The starting design was a nanobody modelled against the glutaminase GlsA of Synechocystis sp. All structures were computed, and the binding outcomes were predicted from them rather than measured.

Target sequence: MGIGVNSDPKVVHHQSIPKPNAMAIANYRAITTKQWQTWVEAARLQALNGKLPQYIPQLSLVDPGNFALDIGDQNGIIYEAGDTDLTFSLMSVVKPFLWLYILHHRGWQWAEQKVGDRPSHLPFNSVEQLEQDGGYPRNTMVNSGAICLAGHIPGATIEQRCENFLTWLNHTAQCQLWLDQELLASVHSLPNPRNLAIAHLLAAKGYVEDATLALETYNQLCCLSGCLKDLFKLGLMLQCPQPPLQPDTTARVKATMAKAGLYEMSEAFFRRTGFICKSGVSGLILACLPAPSPTIFACYSPPLNEEGNPVAPLALLEFLAEFTSRN

Starting nanobody: EVQLVESGGGLVQPGGSLRLSCAASGFTFSSYGMAWYRQAPGKGRELVAGIWSGGSTSYADSVKGRFTISRDNAKNTLYLQMNSLRPEDTAVYYCATSQWLEYGHKYDYWGQGTLVTVSS

A model of the two together, with the target as the first chain:
């Protein structure tokens, strides 16, 4: 951030942060249990046409009927459904927190030299987008940005880098995340030539010092796992940051999520709903909802649509958006 | 036009069995996931069992081990085998599917339901 806003509230600073839809202020505590149940059942019906990701064997073997939902705020849970003891990997949901880590420890002026804040025009794992941009990643929600940032976590070894990040995240968010070694082995069992090419291009262009360390650190971060309670607490950290986290830092992370957190649909969805989301291919959506009290939506349902977003969590957010537009 | 027609409901004693059927038409049945829901008097509809187009299944905890969902793609028919029935299984049972159309539209289709009563 860095630029002080004077007495003119109209000044928009050079970081392009999408604005939330201020029209959608809702009282989620007024929604009845029966209404929540109706929405959950409708969302789970829609998930019957989703698919599990096939490119990571461990993720393709989960029960597609798994489901867990928490919605709440700093005062507690508003509604809970499903099996909240289920465990899952964060996968791409780790990316906002990697961004938060880097911004918190290195600051924006350093970080903007390594990664941008604009949407990508090509897929999240595109080598072509990175080539067109001269090795400068579009944003932190795509693989090139996340691999770049992972390459800047301090540590002498990949394991120390992952441990430094994990320890910080668990302490700061009061989570009990862990590195899922079985999932990591599954990730290692498949070639990923796109991510390898990304890491090498980043190194060739000077954005990371060591392509192998950056890529493998990123792989380990994606295999950090937890349960719904952990996901909810990660959302609380974004919505209700406590010292030493600065509110400007979490606000910047949320701005990037609004632009890029749901692949191609990110900007349109945020503009329509005001919901700030990040999805992960294990079946997660973490969302920050506009409300008088900062509200968290955390949902797990493995079946994905063709864009890679989880079907049931997205359907629930659509129902909530429709409800808030009526009220 | 998508149509889902349930049959096989009736009165049964606790511990008994019933087999529900759902005849489907108006869409490519083998390409879509199907589900059974139920609604007891005064309660909301709840998912009982789901089956994906690839054959994977899921069940509500309250029915695991007692109910079996299956499909016959050649006959465009969805089934629910209900064993060891309990009075709390009394409900109207619905066959359901969801379809995604172009422009992001999603349509949920429901049958008219078939009543299952479990009573001594």
């Amino acid at each position: 951030m860095g630029i002080g806003v004077n007495s003119d509230p109209k000044v928009v600073h050079h970081q392009s942060i999408p604005k939330p839809n201020a029209m959608a202020i809702a009282n989620y505590r007024a929604i009845t249990t029966k209404q929540w149940q109706t929405w959950v059942e409708a969302a789970r019906l829609q998930a019957l046409n989703g698919k599990l990701p096939q490119y990571i064997p461990q993720l393709s073997l989960v029960d597609p009927g798994n489901f867990a939902l928490d919605i709440g705020d700093q005062n507690g849970i508003i509604y809970e459904a499903g099996d909240t003891d289920l465990t899952f990997s964060l996968m791409s949901v780790v990316k906002p927190f990697l961004w938060l880590y880097i911004l918190h420890h290195r600051g924006w002026q350093w970080a903007e030299q390594k990664v941008g804040d604009r949407p990508s025009h090509l897929p999240f794992n595109s080598v072509e987008q990175l080539e067109q941009d001269g090795g400068y990643p579009r944003n932190t929600m795509v693989n090139s940005g996340a691999i770049c940032l992972a390459g800047h976590i301090p540590g002498a070894t990949i394991e120390q880098r992952c441990e430094n990040f994990l320890t910080w995240l668990n302490h700061t968010a009061q989570c009990q995340l862990w590195l899922d070694q079985e999932l990591l082995a599954s990730v290692h069992s498949l070639p990923n030539p796109r991510n390898l090419a990304i890491a090498h291009l980043l190194a060739a262009k000077g954005y990371v010092e060591d392509a192998t360390l950056a890529l493998e650190t990123y792989n380990q971060l994606c295999c950090l796992s937890g349960c719904l309670k952990d996901l909810f607490k990660l959302g609380l950290m974004l919505q209700c940051p406590q010292p030493p986290l600065q509110p400007d830092t979490t606000a910047r992370v949320k701005a990037t999520m609004a632009k890029a957190g749901l692949y191609e649909m990110s900007e349109a969805f945020f503009r329509r709903t005001g919901f700030i989301c990040k999805s992960g291919v294990s079946g997660l959506i973490l969302a920050c909802l506009p409300a008088p009290s900062p509200t968290i939506f955390a949902c797990y349902s493995p079946p994905l649509n063709e864009e890679g977003n989880p079907v049931a969590p997205l359907a629930l957010l659509e129902f909530l958006a429709e409800f808030t537009s009526r009220n | 036009e998508v149509q889902l027609v349930e049959s096989g409901g009736g009165l049964v004693q606790p511990g008994g069995s019933l087999r529900l059927s759902c005849a489907a038409s108006g869409f490519t049945f083998s390409s879509y996931g199907m589900a059974w829901y139920r609604q007891a008097p005064g309660k909301g509809r709840e998912l009982v069992a789901g089956i994906w187009s690839g054959g994977s299944t899921s069940y509500a905890d309250s029915v695991k081990g007692r109910f079996t969902i299956s499909r016959d793609n050649a006959k465009n028919t969805l089934y629910l085998q209900m064993n060891s029935l309990r009075p709390e299984d009394t409900a109207v049972y619905y066959c359901a599917t969801s379809q995604w159309l172009e422009y992001g539209h999603k349509y949920d289709y429901w049958g008219q339901g078939t009543l299952v009563t479990v009573s001594s």

Residues are numbered sequentially along each chain, not by an antibody scheme. The binder sat on the target helix spanning Glu41 to Asn49. Its framework Tyr37 and CDR3 residues Ala96, Ser98 and Asp108 gathered around target Leu45, while its Lys106 hydrogen-bonded to target Gln46. The backbones of binder Gly33 and Ser98 bonded to target Asn49. In CDR2, Trp52 lay against target Ala47, Leu48, Pro64 and Pro303. Each variant was made from, and compared with, the best design so far, called the reference.

## Variant 1

Trp52Tyr with Tyr107Thr was predicted to boost binding and became the reference. The smaller ring at binder position 52 kept the same nonpolar neighbours, but hydrogen-bonded to the target backbone at Pro64 instead of Ala47 and Leu48. The binder shifted, its Arg45 forming a salt bridge with target Glu41 and its Ala35 and Ser53 engaging target Leu48. Position 107 made no stable contact, so Tyr52 was the likelier contributor, though it was not tested alone.

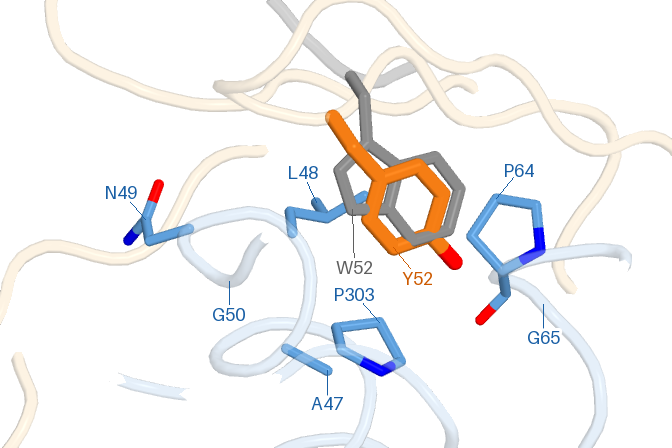
Trp52Tyr (old side chain gray, new orange) beside target Ala47, Leu48, Pro64 and Pro303 (blue). In every panel, a dashed line is a polar contact in that particular model; the text follows the consensus of the predictions, so the two can differ.

## Variant 2

The predicted effect of Leu101Ser with Thr107Tyr was negative. Neither CDR3 position held a steady contact before or after, leaving no direct explanation. Elsewhere, binder Ala35 and Ser53 lost their packing against target Leu48 and Asn49, and binder Ser58 lost its hydrogen bond to target Asp63.

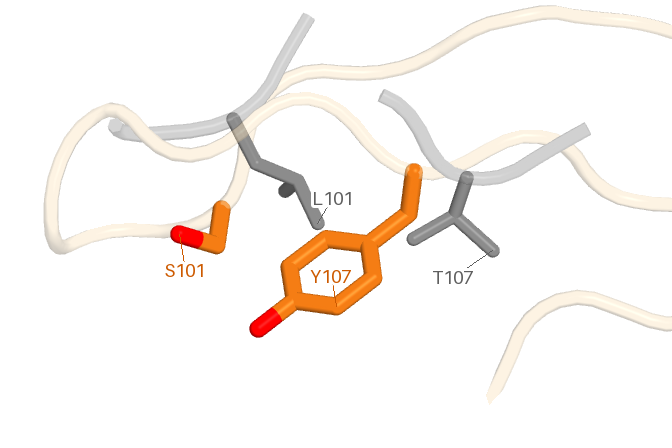
Leu101Ser and Thr107Tyr, with no target residue near enough to show.

## Variant 3

Ser56Arg with Thr107Tyr was predicted to diminish binding sharply. Binder Ser56 had rested against target Pro64, whereas the mutant could not be placed with confidence. A long, charged arginine may have suited that nonpolar ring poorly, although its effect was not isolated.

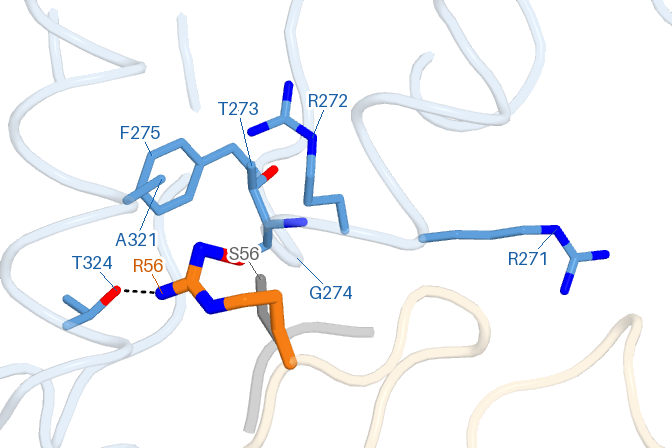
Ser56Arg, with the old binder overlaid on the new pose, near target Arg271, Arg272 and Phe275.

## Variant 4

With Ser98Val and Trp100Gln, the nanobody was far less likely to bind, by the model. Binder Ser98 had fitted against target Leu45 and Gln46 while its backbone bonded to Asn49, and binder Trp100 had only grazed Gln46. No reliable pose emerged for the mutant. A branched valine may have crowded the helix, but loss of the tryptophan could also have mattered.

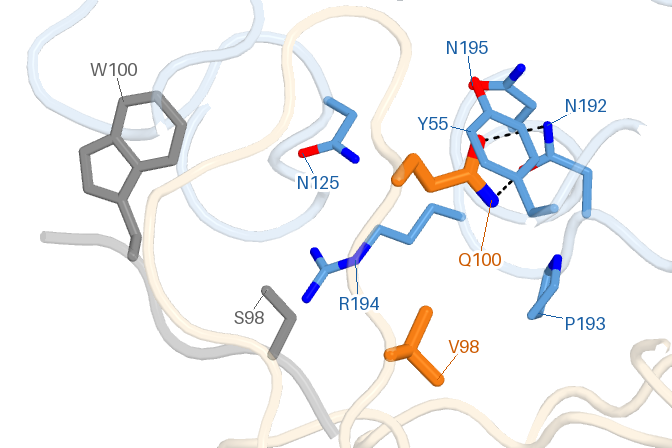
Ser98Val and Trp100Gln, with the old binder overlaid on the new pose, near target Tyr55, Asn125 and Arg194.

## Variant 5

Gly54Glu with Thr107Tyr was predicted to be strongly deleterious. Binder Gly54 had skimmed target Gly50 and Lys51, and the glutamate only brushed Lys51, forming no salt bridge. The pose moved, and neighbouring Ser53 lost its hydrogen bond and packing with target Asn49. Glycine permits backbone shapes that other residues resist, and the CDR2 turn may have depended on that freedom.

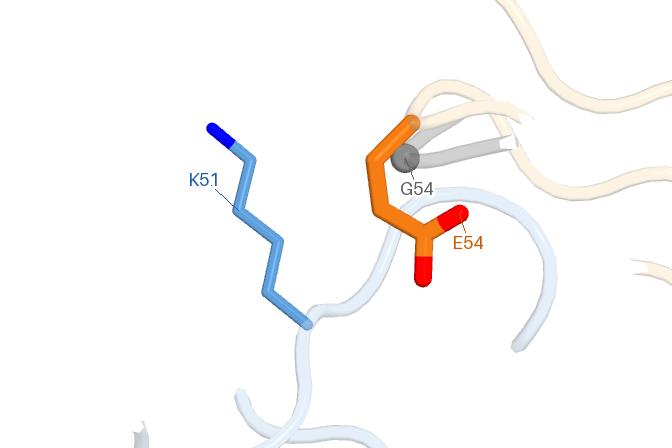
Gly54Glu, with the old binder overlaid on the new pose, beside target Lys51.

## Variant 6

Ser56Ile with Thr107Tyr was predicted to be beneficial. Isoleucine met target Pro64 as serine had, plausibly offering the ring a better nonpolar partner, while Tyr107 made no stable contact. In the adjusted pose, binder Tyr37 gained hydrogen bonds to the target backbone at Glu41 and Leu45. This became the reference, differing from the start by Trp52Tyr and Ser56Ile.

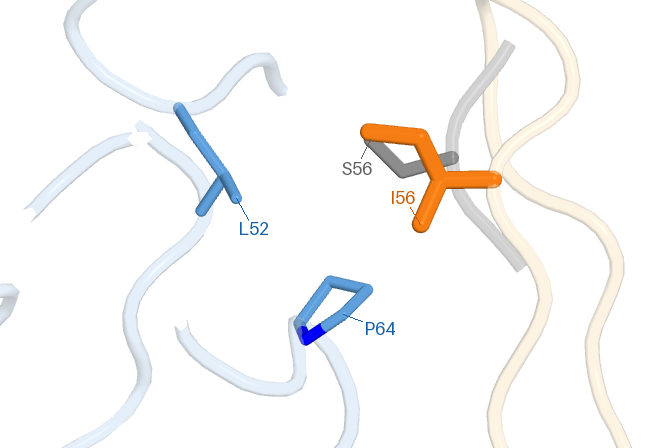
Ser56Ile beside target Leu52 and Pro64.

## Variant 7

Ser31Asp with Ile56Ser was predicted to be neutral, and the reference stood. Binder position 31 had no steady partner, and the restored Ser56 still touched target Pro64. Binder Tyr37 and Tyr52 lost their hydrogen bonds to the target backbone, suggesting that neither these bonds nor the isoleucine was essential.

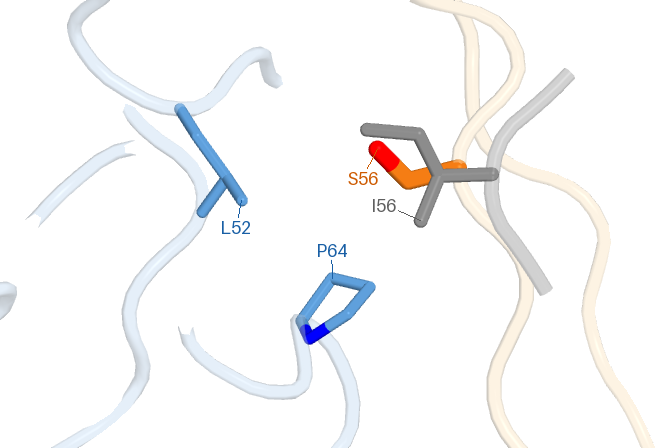
Ile56Ser beside target Leu52 and Pro64.

## Variant 8

Together, Leu101Asp, Lys106Tyr and Asp108Gln left predicted binding about unchanged and were not kept. Binder Tyr106 stayed against target Gln46, but exchanged lysine's hydrogen bond to that residue for one to the Ala42 backbone. Binder Gln108 covered target Leu45 as aspartate had, and position 101 remained unengaged. Binder Tyr37 lost its bonds to the helix and its packing on Leu45, possibly offsetting any gain.

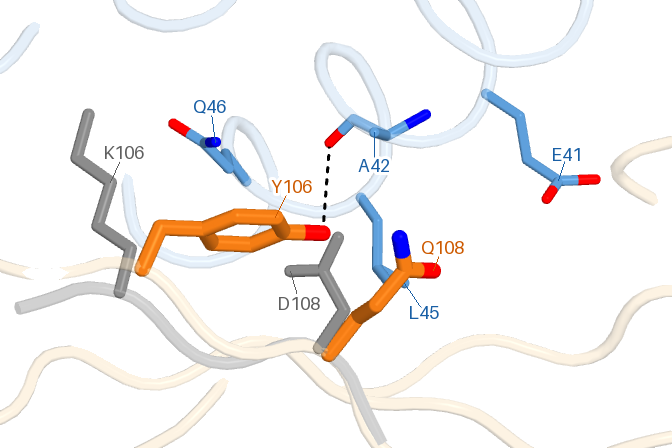
Lys106Tyr and Asp108Gln beside target Glu41, Ala42, Leu45 and Gln46.

## Variant 9

Ile56Tyr alone had a large negative predicted effect. The tyrosine retained contact with target Pro64 and also reached Leu52, but binder Ser58 lost its hydrogen bonds to target Asp63 and the Gly65 backbone. The bulky ring probably disturbed the fit of CDR2 along this loop, at a cost that the extra packing did not repay.

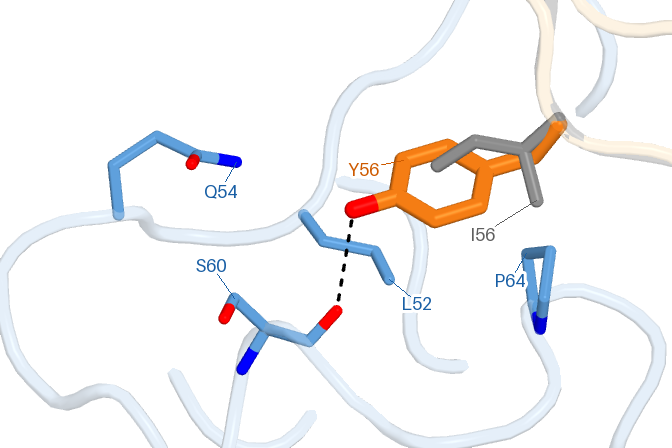
Ile56Tyr, with the old binder overlaid on the new pose, among target Leu52, Gln54, Ser60 and Pro64.

## Variant 10

Combining Ile56Ser, Gln99Thr, Lys106Tyr and Asp108Gln made the nanobody more likely to bind, by the model, and all four entered the reference. Binder Tyr106 lay against target Gln46, and binder Gln108 touched target Ala42 as well as Leu45. Binder Ser56 only grazed the target, and Thr99 gave up glutamine's faint contact with target Asn49.

The pose shifted, removing the bonds from binder Tyr37 to the helix backbone but also separating binder Asp61 from target Asp83. Relief of that like-charge repulsion may have helped. Because the mutations at 106 and 108 had also appeared in neutral variant 8, the gain seemed to depend on the combination.

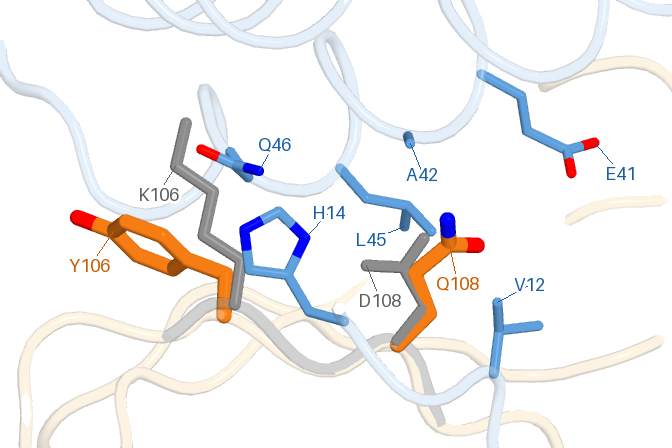
Lys106Tyr and Asp108Gln, with the old binder overlaid on the new pose, beside target Ala42, Leu45 and Gln46.

## Variant 11

Tyr106Trp made little predicted difference and was not retained. The larger ring reached target Asn49 in addition to Gln46. However, binder Ser53 and Ser58 lost contacts with target Asn49, Asp63 and Pro64, and binder Asp61 again approached target Asp83. These changes may have cancelled out.

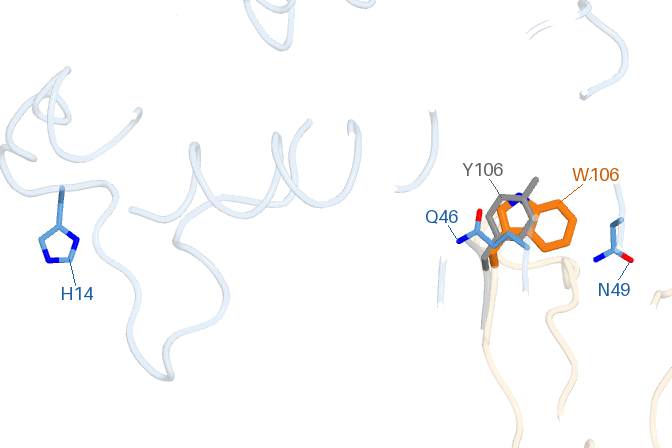
Tyr106Trp beside target His14, Gln46 and Asn49.

## Variant 12

Ser53Met with Tyr106Asn was predicted to diminish binding. Methionine preserved the main-chain bond to target Leu48 and touched Asn49 and Lys51, but lacked the hydroxyl that had bonded to the Asn49 backbone. Binder Asn106 added a hydrogen bond to target Gln46, and binder Tyr32 and Trp100 met the target's N-terminus. Losing the hydroxyl, the aromatic ring or both apparently outweighed these additions.

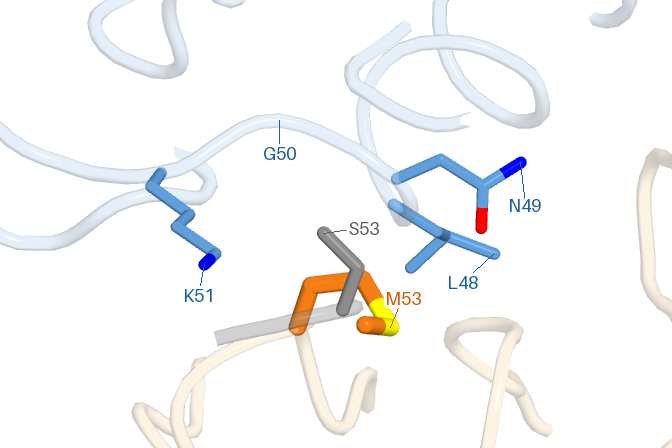
Ser53Met beside target Leu48, Asn49, Gly50 and Lys51.

## Variant 13

Tyr103Ser with Tyr107Thr was predicted to be neutral, leaving the reference in place. The tyrosines had leaned on target Met1 and Gly4, respectively, and their smaller replacements made no lasting contact. Binder Gln108 also drew away from target Ala42. Packing against the possibly flexible N-terminus thus appeared to contribute little.

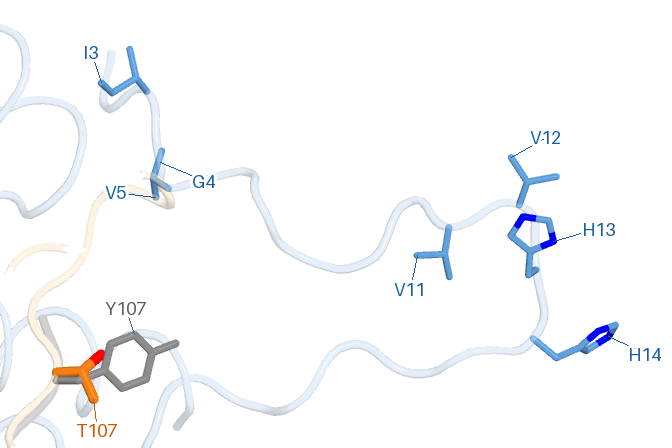
Tyr107Thr near target Ile3, Gly4, Val5 and Val12.

## Variant 14

Tyr106Trp with Gln108Asp was predicted to be deleterious. Tryptophan hydrogen-bonded to target Gln46 and reached Asn49, while aspartate stayed against target Ala42 and Leu45. Binder Lys64 lost its salt bridge to target Asp63, and binder Ala96 left Leu45. Since Tyr106Trp alone had been neutral, the comparison implicated Gln108Asp, at least alongside tryptophan. A carboxylate is probably costlier than a neutral amide to hold against this nonpolar patch.

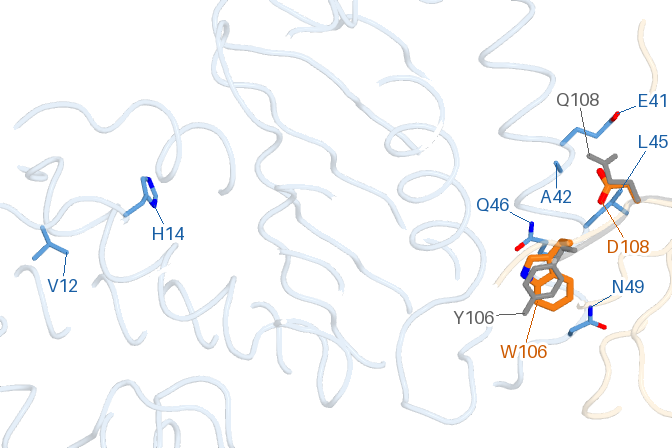
Tyr106Trp and Gln108Asp beside target Ala42, Leu45, Gln46 and Asn49.

## Variant 15

The predicted effect of Leu101Asp with Glu102Lys was slightly positive, and both were kept. The pose shifted, but neither binder position contacted the target steadily before or after, so the contacts did not explain the small gain.

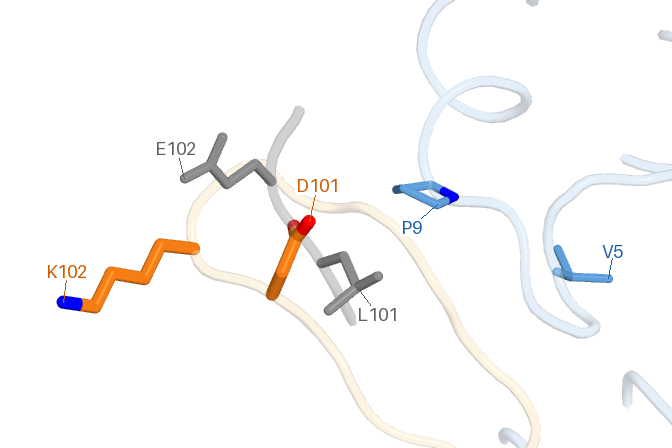
Leu101Asp and Glu102Lys near target Val5 and Pro9.

## Final design

Variant 15 was the best overall and, by the model, far more likely to bind than the start. It carried Trp52Tyr, Gln99Thr, Leu101Asp, Glu102Lys, Lys106Tyr and Asp108Gln, and its interface was predicted with confidence.

Final sequence: EVQLVESGGGLVQPGGSLRLSCAASGFTFSSYGMAWYRQAPGKGRELVAGIYSGGSTSYADSVKGRFTISRDNAKNTLYLQMNSLRPEDTAVYYCATSTWDKYGHYYQYWGQGTLVTVSS

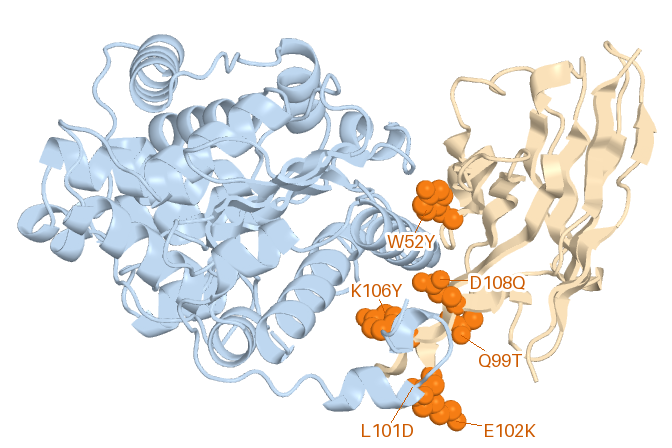
The final complex, with the target pale blue, the binder pale orange and side chains that differ from the start as orange spheres.

## What the predictions favored

The predictions favored a binder that covered the target helix from Glu41 to Asn49 while holding the loop from Asp63 to Gly65. Binder Tyr37, Ala96, Ser98, Gln108 and Trp110 enclosed target Leu45, and the backbones of binder Gly33 and Ser98 bonded to target Asn49. Binder Arg45 and Lys64 supplied positive charges for target Glu41 and Asp63, although neither position was mutated.

In CDR2, the favored pattern was tyrosine at 52 against the target's prolines and Leu48, hydrogen-bonding serines at 53 and 58, glycine at 54, and serine or isoleucine at 56. In CDR3, it was a small residue at 98, tyrosine or tryptophan at 106, and neutral glutamine at 108.

The clearest things to avoid were tyrosine at binder position 56 and aspartate at 108 alongside Trp106. Arg56, Glu54, Met53 and Val98 in the binder were also suspect, though each was tested only with another mutation. Added contacts generally brought no predicted benefit when they cost the hydrogen bonds of the CDR2 serines.